Biochemist: The target is an RPA family protein from Methanococcus voltae.

Target sequence: MALTRSVGIRLPISEIRNGTYIETSGQWESNYIESEKYGKITRVVLYGIISSKYTNLVKEFSAYTIDDLTEEVRVVGFKGMSKIMNEFEKDDIVLIIGKVKKDKENEIYISPEIIKNVSIDNMILNTIENF

Starting nanobody: QVQLVESGGGLVQAGGSLRLSCTASGYIYNIRLMAWYRQAPGKERELVAAITYGGRKIYADSVKGRFTISRDNTKNTVSLQMDSLKPEDTAVYYCNAVILPGGSPTFEQFWGQGTQVTVSS

Modelled complex:
């Protein structure tokens, strides 16, 4: 069976917050957010400001809060991704590509795959275009 | 109709200070971000500082520690305190805001007319 790679969807964080998280049991199915506007959301492309940063060196994880001018969402990375996340600072403006997840407190977070610096202009345009 | 009006530009000696102000007026539901950009002759416009509704401040590296952005949400005003001015700070400074106008379903980007800042050596 060939795996189909999910496409990253550019959307405002407010749409992630307004969707319904669906847990799947299939071996090759990812959990997703069901959105009336965007359909099934597995992987997202977000542009935002790092509004907070936490790093635990002992447990090898890092967490950001990302603010895209519509809402905030947590971004949590482990091990190698935590090391990459540590290269960025609070108030940096970043592009994040990652998968939607839910923690054991039923809070949505993003598991990042790519993090890059971008301009504030890119963030503003993304927010206006997706709203 | 939403408008941004800047004030406070002028001529100042190096090492001096200026304070820019910008007020958004019109039928406004909310303002998500206010910012200052600048453009020197022959150069591209660049971000100087931005402040979000929640008070998060972003500064260009070239002005960090010298410039302070602040916002008065009750007056829809953003200010830029510019200290320790250098000749390379000479530019037209533009106010920018990301605003949801009253009665509008979408955020829009608005710009002021610009105010000249000239720093002599």
């Amino acid at each position: 069976m060939a795996l189909t790679r999910s496409v990253g969807i550019r959307l405002p964080i407010s749409e992630i917050r307004n969707g319904t998280y669906i847990e799947t049991s299939g071996q090759w199915e990812s959990n997703y957010i069901e959105s009336e506007k965007y359909g099934k959301i597995t992987r997202v492309v977000l542009y935002g400001i790092i509004s907070s940063k936490y790093t635990n060196l002992v447990k090898e994880f890092s967490a950001y809060t990302i603010d895209d001018l519509t809402e905030e969402v947590r971004v949590v990375g482990f091990k190698g991704m935590s090391k990459i996340m540590n290269e960025f600072e609070k108030d940096d403006i970043v592009l994040i590509i990652g998968k939607v997840k839910k923690d054991k407190e039923n809070e949505i977070y993003i598991s990042p795959e790519i993090i890059k610096n971008v301009s504030i202009d890119n963030m503003i345009l993304n927010t206006i275009e997706n709203f | 109709q939403v408008q941004l009006v800047e004030s406070g530009g002028g001529l100042v000696q190096a090492g001096g200070s200026l304070r820019l102000s910008c007020t958004a007026s019109g039928y406004i539901y909310n303002i998500r971000l206010m910012a200052w950009y600048r453009q020197a002759p022959g150069k591209e416009r660049e971000l100087v500082a931005a402040i979000t509704y929640g008070g998060r401040k972003i500064y260009a590296d070239s002005v960090k520690g010298r410039f302070t952005i602040s916002r008065d949400n009750t007056k829809n005003t953003v200010s830029l305190q510019m200290d320790s001015l250098k000749p390379e700070d000479t530019a037209v400074y533009y106010c920018n805001a990301v605003i949801l106008p009253g009665g509008s379903p979408t955020f829009e980007q608005f710009w002021g007319q610009g105010t000249q800042v000239t720093v002599s050596s």

All structures and outcomes here are computed, and none of these binders has been made or assayed.

The first trial combines R32Y, L33R and I58Q, numbered sequentially along the nanobody. How does it fare?

Structural biologist: It is far inferior to the start by the score. Originally, the binder's CDR1 residues Arg32 and Leu33 rest on target Leu69, and its CDR2 Ile58 on target Ile49 and Ile93. The variant has no reliable pose. Polar groups may suit these greasy spots poorly, but no single substitution can be blamed.

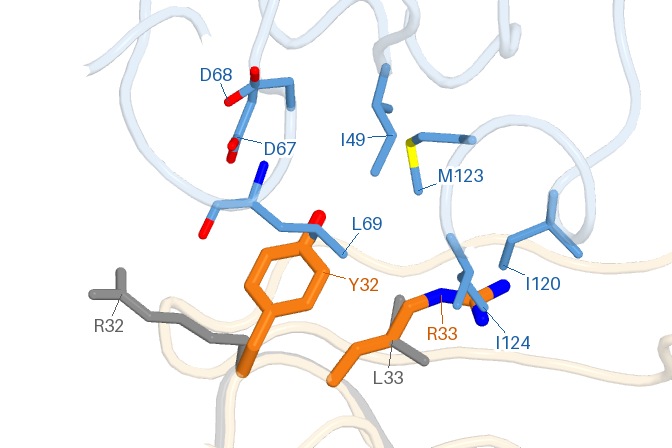
R32Y and L33R, overlaid on the earlier pose near target Leu69, Ile120 and Ile124, with old side chains gray, new ones orange and target residues blue. In every panel, a dashed line is a polar contact in that particular model; only those that persist from model to model count as bonds in the text.

Biochemist: What about T106G, in CDR3?

Structural biologist: By the score it is superior, and becomes the running best. Threonine and glycine both only graze target Phe131. Elsewhere, binder Leu33 gains target Ile124 and binder Tyr53 hydrogen-bonds to target Asp67, while binder Arg56 loses its salt bridge to target Glu72. Glycine's flexibility may let the binder settle differently.

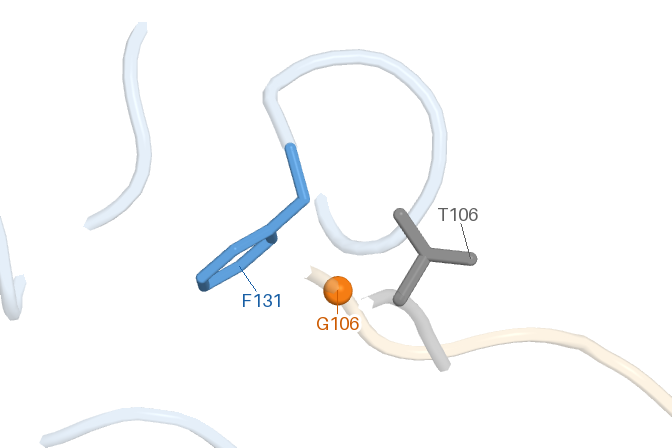
T106G beside target Phe131.

Biochemist: And A50P with R56Y, both in CDR2?

Structural biologist: The pair scores as inferior. Proline fits against target Ile120 more closely than alanine, but tyrosine trades arginine's salt bridge with target Asp91 for hydrogen bonds to Asp91 and Lys90. The binder's framework Tyr37 also loses target Asp121. Either substitution could be responsible.

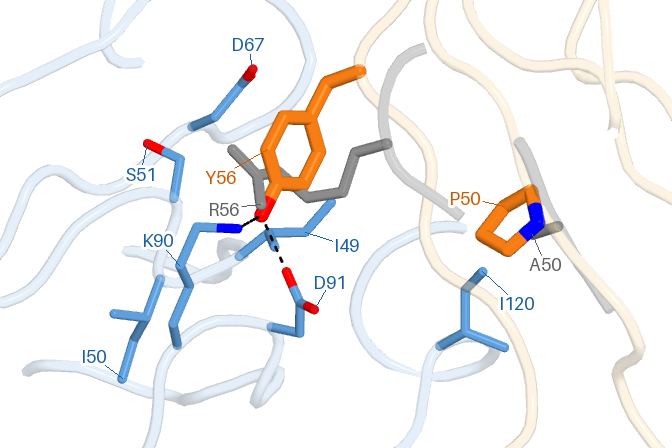
R56Y and A50P among target Ile49, Ser51, Lys90, Asp91 and Ile120.

Biochemist: What does G54R do in that loop?

Structural biologist: It gives a superior score and is carried forward. Glycine has no lasting contact, whereas arginine forms salt bridges with target Asp67 and Glu71 and leans on Glu72. A long, positive side chain plausibly suits this acidic cluster.

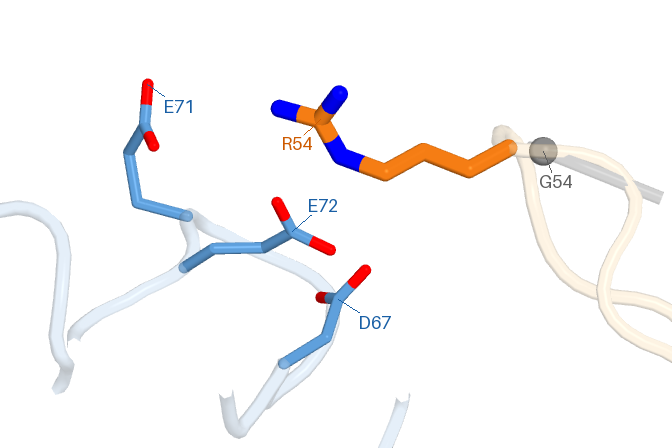
G54R with target Asp67, Glu71 and Glu72.

Biochemist: Does E108Q, in CDR3, matter?

Structural biologist: The score is essentially level, so the running best stands. Both side chains merely brush target Ile128, which suggests the charge matters little here.

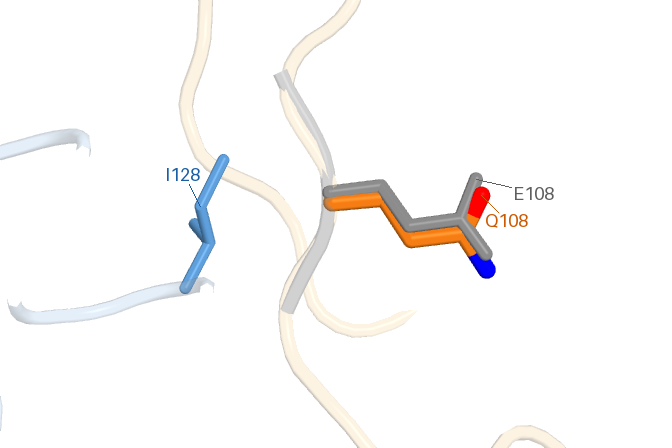
E108Q near target Ile128.

Biochemist: How about I58T?

Structural biologist: That one is inferior by the score. Isoleucine sits against Ile49 on a target strand, while the smaller, polar threonine only skims target Asp91 and Ile93. In this setting, it seems to give up a hydrophobic contact for little return.

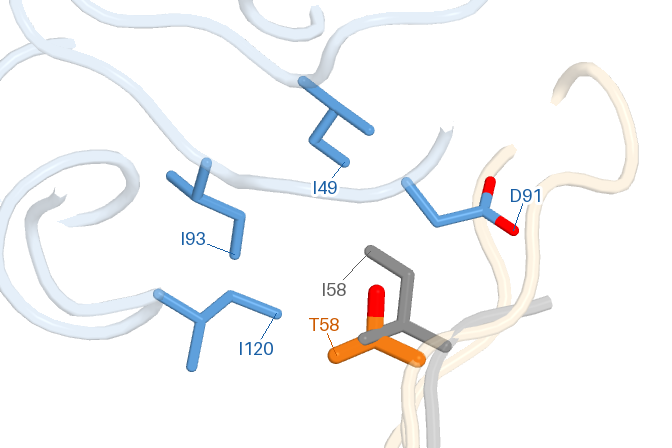
I58T with target Ile49, Asp91 and Ile93.

Biochemist: And R32Y by itself?

Structural biologist: It too is inferior. Tyrosine still touches target Leu69 but lacks arginine's hydrogen bond to that residue's backbone. Binder Tyr53 also loses target Asp67, and binder Arg54 its salt bridge to target Glu71. Arginine's long reach to the backbone may steady the neighboring contacts.

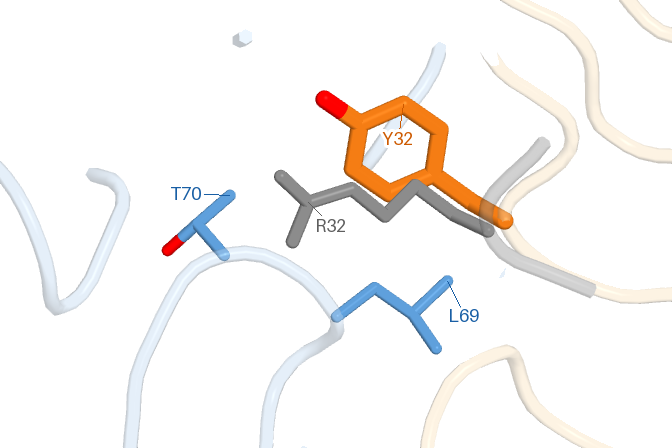
R32Y beside target Leu69 and Thr70.

Biochemist: What happens with Y53R, V98R and F107Y together?

Structural biologist: The score is far inferior, and no dependable pose emerges. In the running best, binder Tyr53 contacts target Asp67 and Leu69, while in CDR3 Val98 meets target Ile124 and Phe107 meets target Phe131. A charge against the hydrophobic Ile124 is a plausible culprit, though the trial doesn't isolate it.

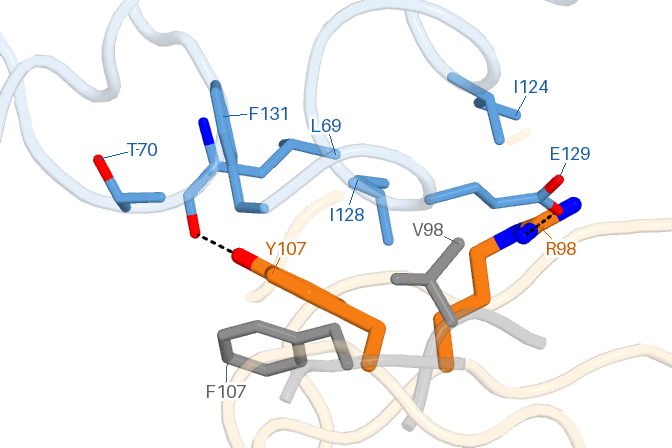
V98R and F107Y near target Leu69, Ile124, Ile128 and Phe131.

Biochemist: And R32I with Q109I?

Structural biologist: By the score, far inferior. At CDR3 position 109, isoleucine nestles against the target's helical Ile124 and Ile128, which glutamine hardly reaches. But binder Ile32 cannot hydrogen-bond to target Leu69, and the binder's Tyr53 and Arg56 lose their polar links to target Asp67 and Asp91. This resembles R32Y, although Q109I may share the blame.

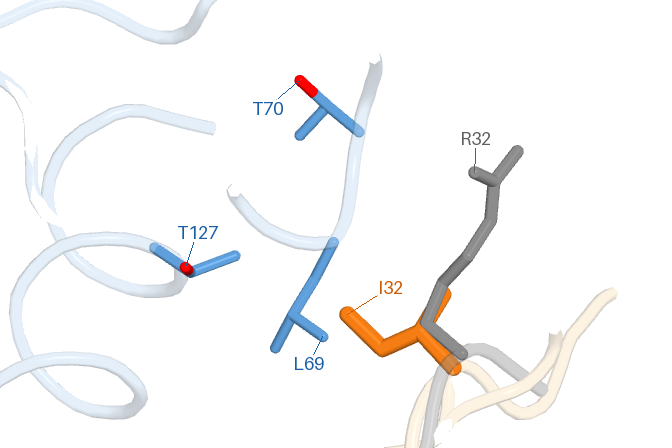
R32I with target Leu69, Thr70 and Thr127.

Biochemist: What comes of R56A, I58T and F107L?

Structural biologist: This combination is superior and takes over as the running best. Binder Ala56 lies against target Ile49 and Ser51, giving up arginine's salt bridge to Asp91 but also its unfavorable closeness to the positive Lys90. Binder Thr58 now hydrogen-bonds to the backbone of target Asp91 and touches Ile93, and binder Leu107 keeps target Phe131. Binder Thr52 replaces Tyr53 as the partner of target Asp67.

Biochemist: Yet I58T alone is inferior.

Structural biologist: Its value appears to depend on context. Shrinking binder residue 56 may let threonine approach the strand, but the credit belongs to the set.

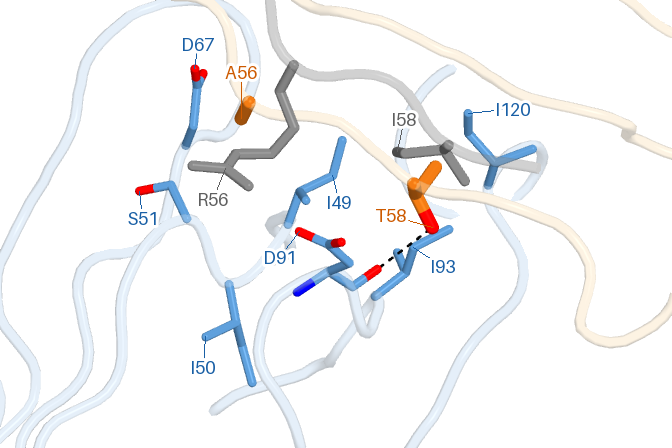
R56A and I58T with target Ile49, Ser51, Asp91 and Ile93.

Biochemist: What about N30T, in CDR1?

Structural biologist: It is on a par with the running best, and is not kept. Neither asparagine nor threonine makes steady contact with the target.

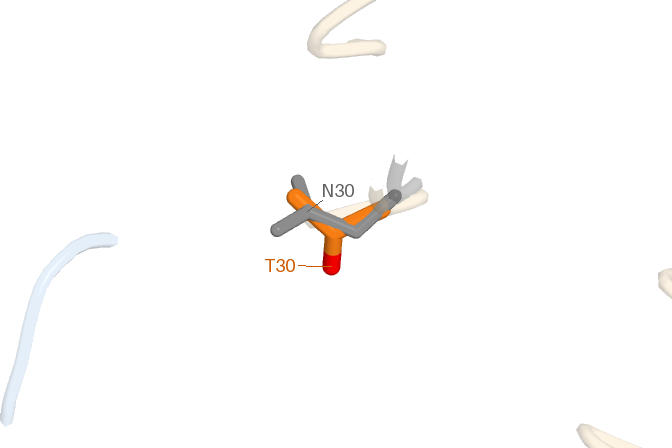
N30T, with no target residue near enough to draw.

Biochemist: And P101R, in CDR3?

Structural biologist: The score hardly moves, so proline stays. Neither residue engages the target, and the added charge finds no partner.

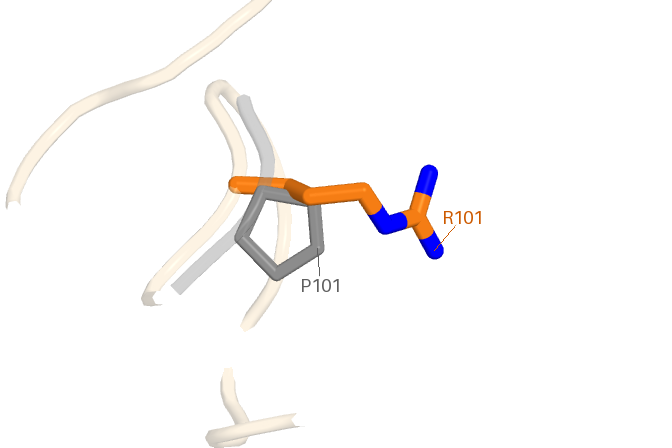
P101R, with no target residue in drawing range.

Biochemist: How does L33M compare?

Structural biologist: It roughly ties by the score and is left behind. Methionine keeps leucine's contact with target Leu69 and adds Ile120 and Ile124, but binder Val98 loses target Ile128. Either hydrophobic side chain seems acceptable.

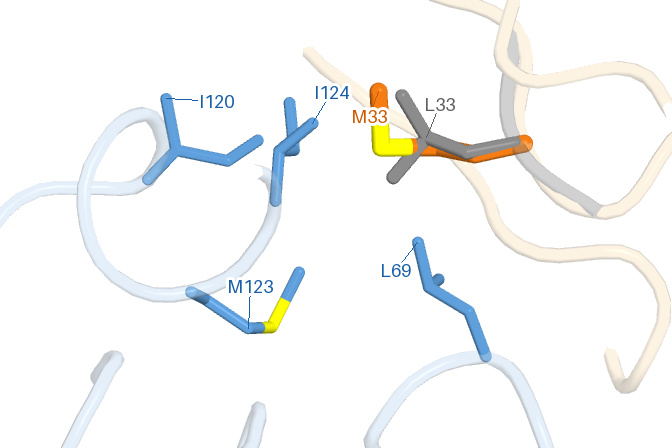
L33M among target Leu69, Ile120 and Ile124.

Biochemist: What about N96P, at the base of CDR3?

Structural biologist: The score puts it as inferior. Asparagine only grazes target Ile124, and proline makes no steady contact. Binder Arg32 and Leu100 lose target Phe131, and binder Val98 loses target Leu69, so proline may distort the backbone that positions CDR3.

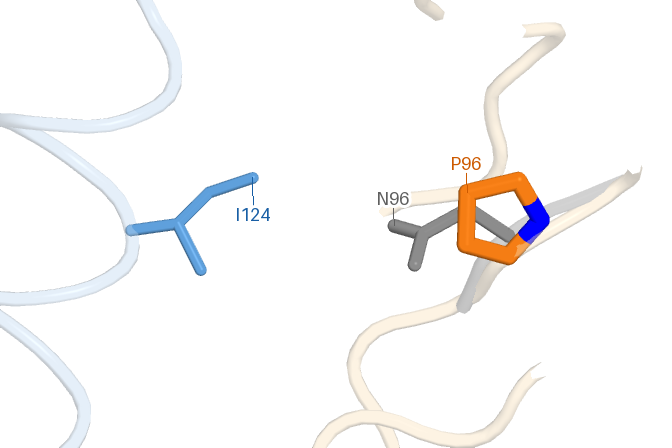
N96P near target Ile124.

Biochemist: And L100I, further along that loop?

Structural biologist: It is inferior by the score. Both isomers touch target Phe131. Binder Leu107 gains target Thr127 and Ile128, but binder Arg32 loses target Phe131 and binder Gln109 loses target Ile124. Branching next to the backbone may shift the loop.

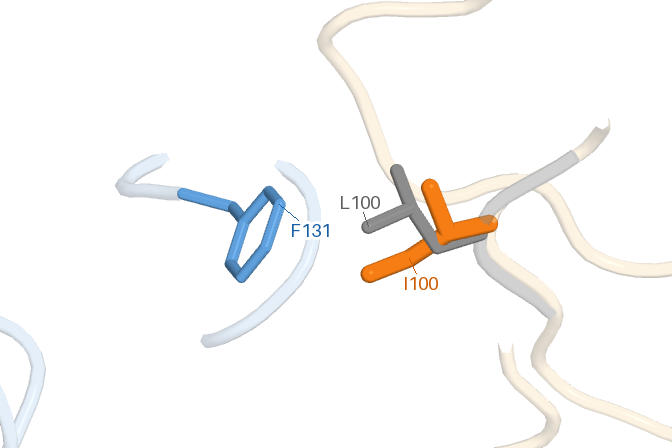
L100I beside target Phe131.

Biochemist: What do T52I, L107V and E108Y do together?

Structural biologist: They make a far inferior design by the score. Binder Ile52 still touches target Asp67 and Leu69 but lacks threonine's hydrogen bond to Asp67, which binder Tyr53 takes up. Binder Thr58 loses target Asp91 and Ile93. In CDR3, Val107 adds target Thr127 and Ile128, while Tyr108 finds no partner. The disturbed CDR2 contacts may be the cost, but the substitutions can't be separated.

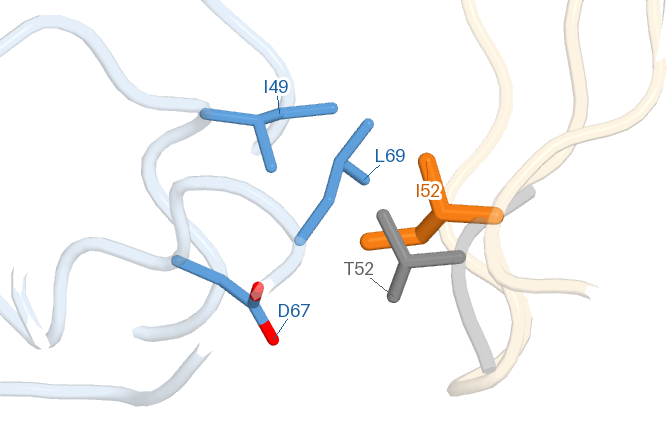
T52I with target Ile49, Asp67 and Leu69.

Biochemist: And L33I, T58L and L107M?

Structural biologist: The trio scores as inferior. Binder Ile33 and Leu58 both reach target Ile120, and binder Met107 adds target Thr127. However, Leu58 lacks threonine's hydrogen bond to the backbone of target Asp91, and binder Thr52 yields target Asp67 to Tyr53. The extra hydrophobic contact apparently doesn't compensate.

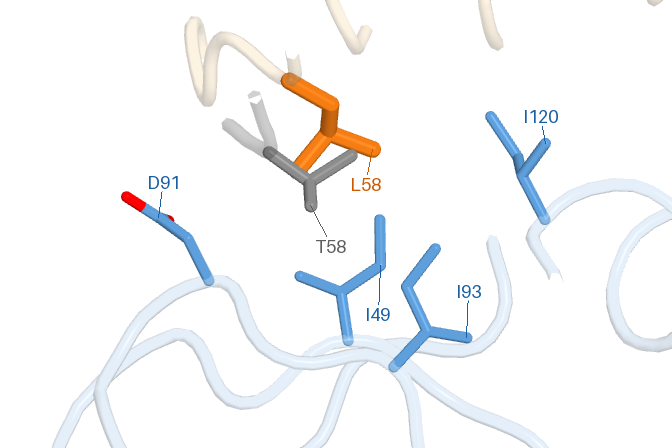
T58L among target Ile49, Asp91, Ile93 and Ile120.

Biochemist: How about Y59K with L100Q?

Structural biologist: The pair is superior by the score and becomes the running best. CDR2 position 59 has no steady target contact either way, and binder Gln100 rests on target Phe131 as leucine does. Binder Leu33 gains target Ile124, while binder Val98 loses target Leu69. The contacts don't explain the gain or say which substitution supplies it.

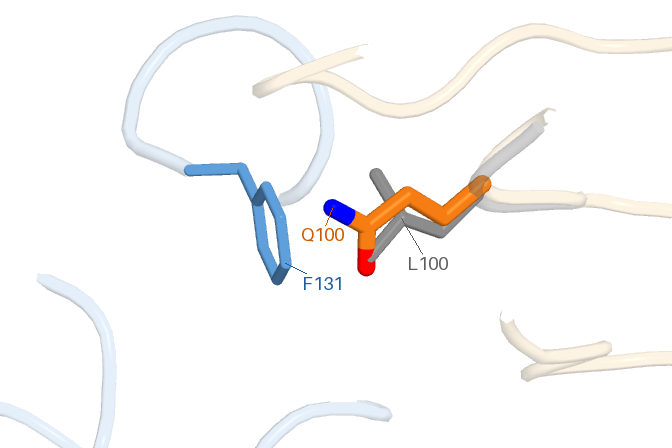
L100Q beside target Phe131.

Biochemist: Which design is best overall?

Structural biologist: That one, carrying G54R, R56A, I58T, Y59K, L100Q, T106G and F107L. It is far superior to the start by the score, and its interface is predicted with confidence.

Final sequence: QVQLVESGGGLVQAGGSLRLSCTASGYIYNIRLMAWYRQAPGKERELVAAITYRGAKTKADSVKGRFTISRDNTKNTVSLQMDSLKPEDTAVYYCNAVIQPGGSPGLEQFWGQGTQVTVSS

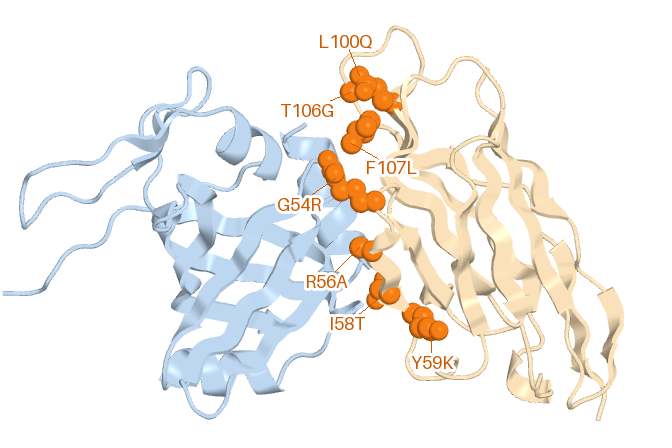
The final complex, with the target pale blue, the binder pale orange and side chains that differ from the start as orange spheres.

Biochemist: So what does this target want from a binder?

Structural biologist: The predictions favor hydrophobic cover for its Leu69, Ile120, Ile124 and Phe131, supplied by the binder's Leu33, Leu47, Val98 and Leu107, with Gln100 and Gln109 alongside. Polar groups need definite partners: binder Arg32 with the backbone of target Leu69, Tyr37 with target Asp121, Thr52 with target Asp67, and a positive Arg54 with the acidic patch around target Glu71. Against the target's strands, the binder's small Ala56 and hydrogen-bonding Thr58 are favored together, and glycine suits binder position 106.

The predictions argue against replacing binder Arg32 with residues that miss its backbone bond, and against proline at 96 or isoleucine at 100. Less certainly, they disfavor charges facing the hydrophobic patch, and extra greasy contacts bought at the price of hydrogen bonds.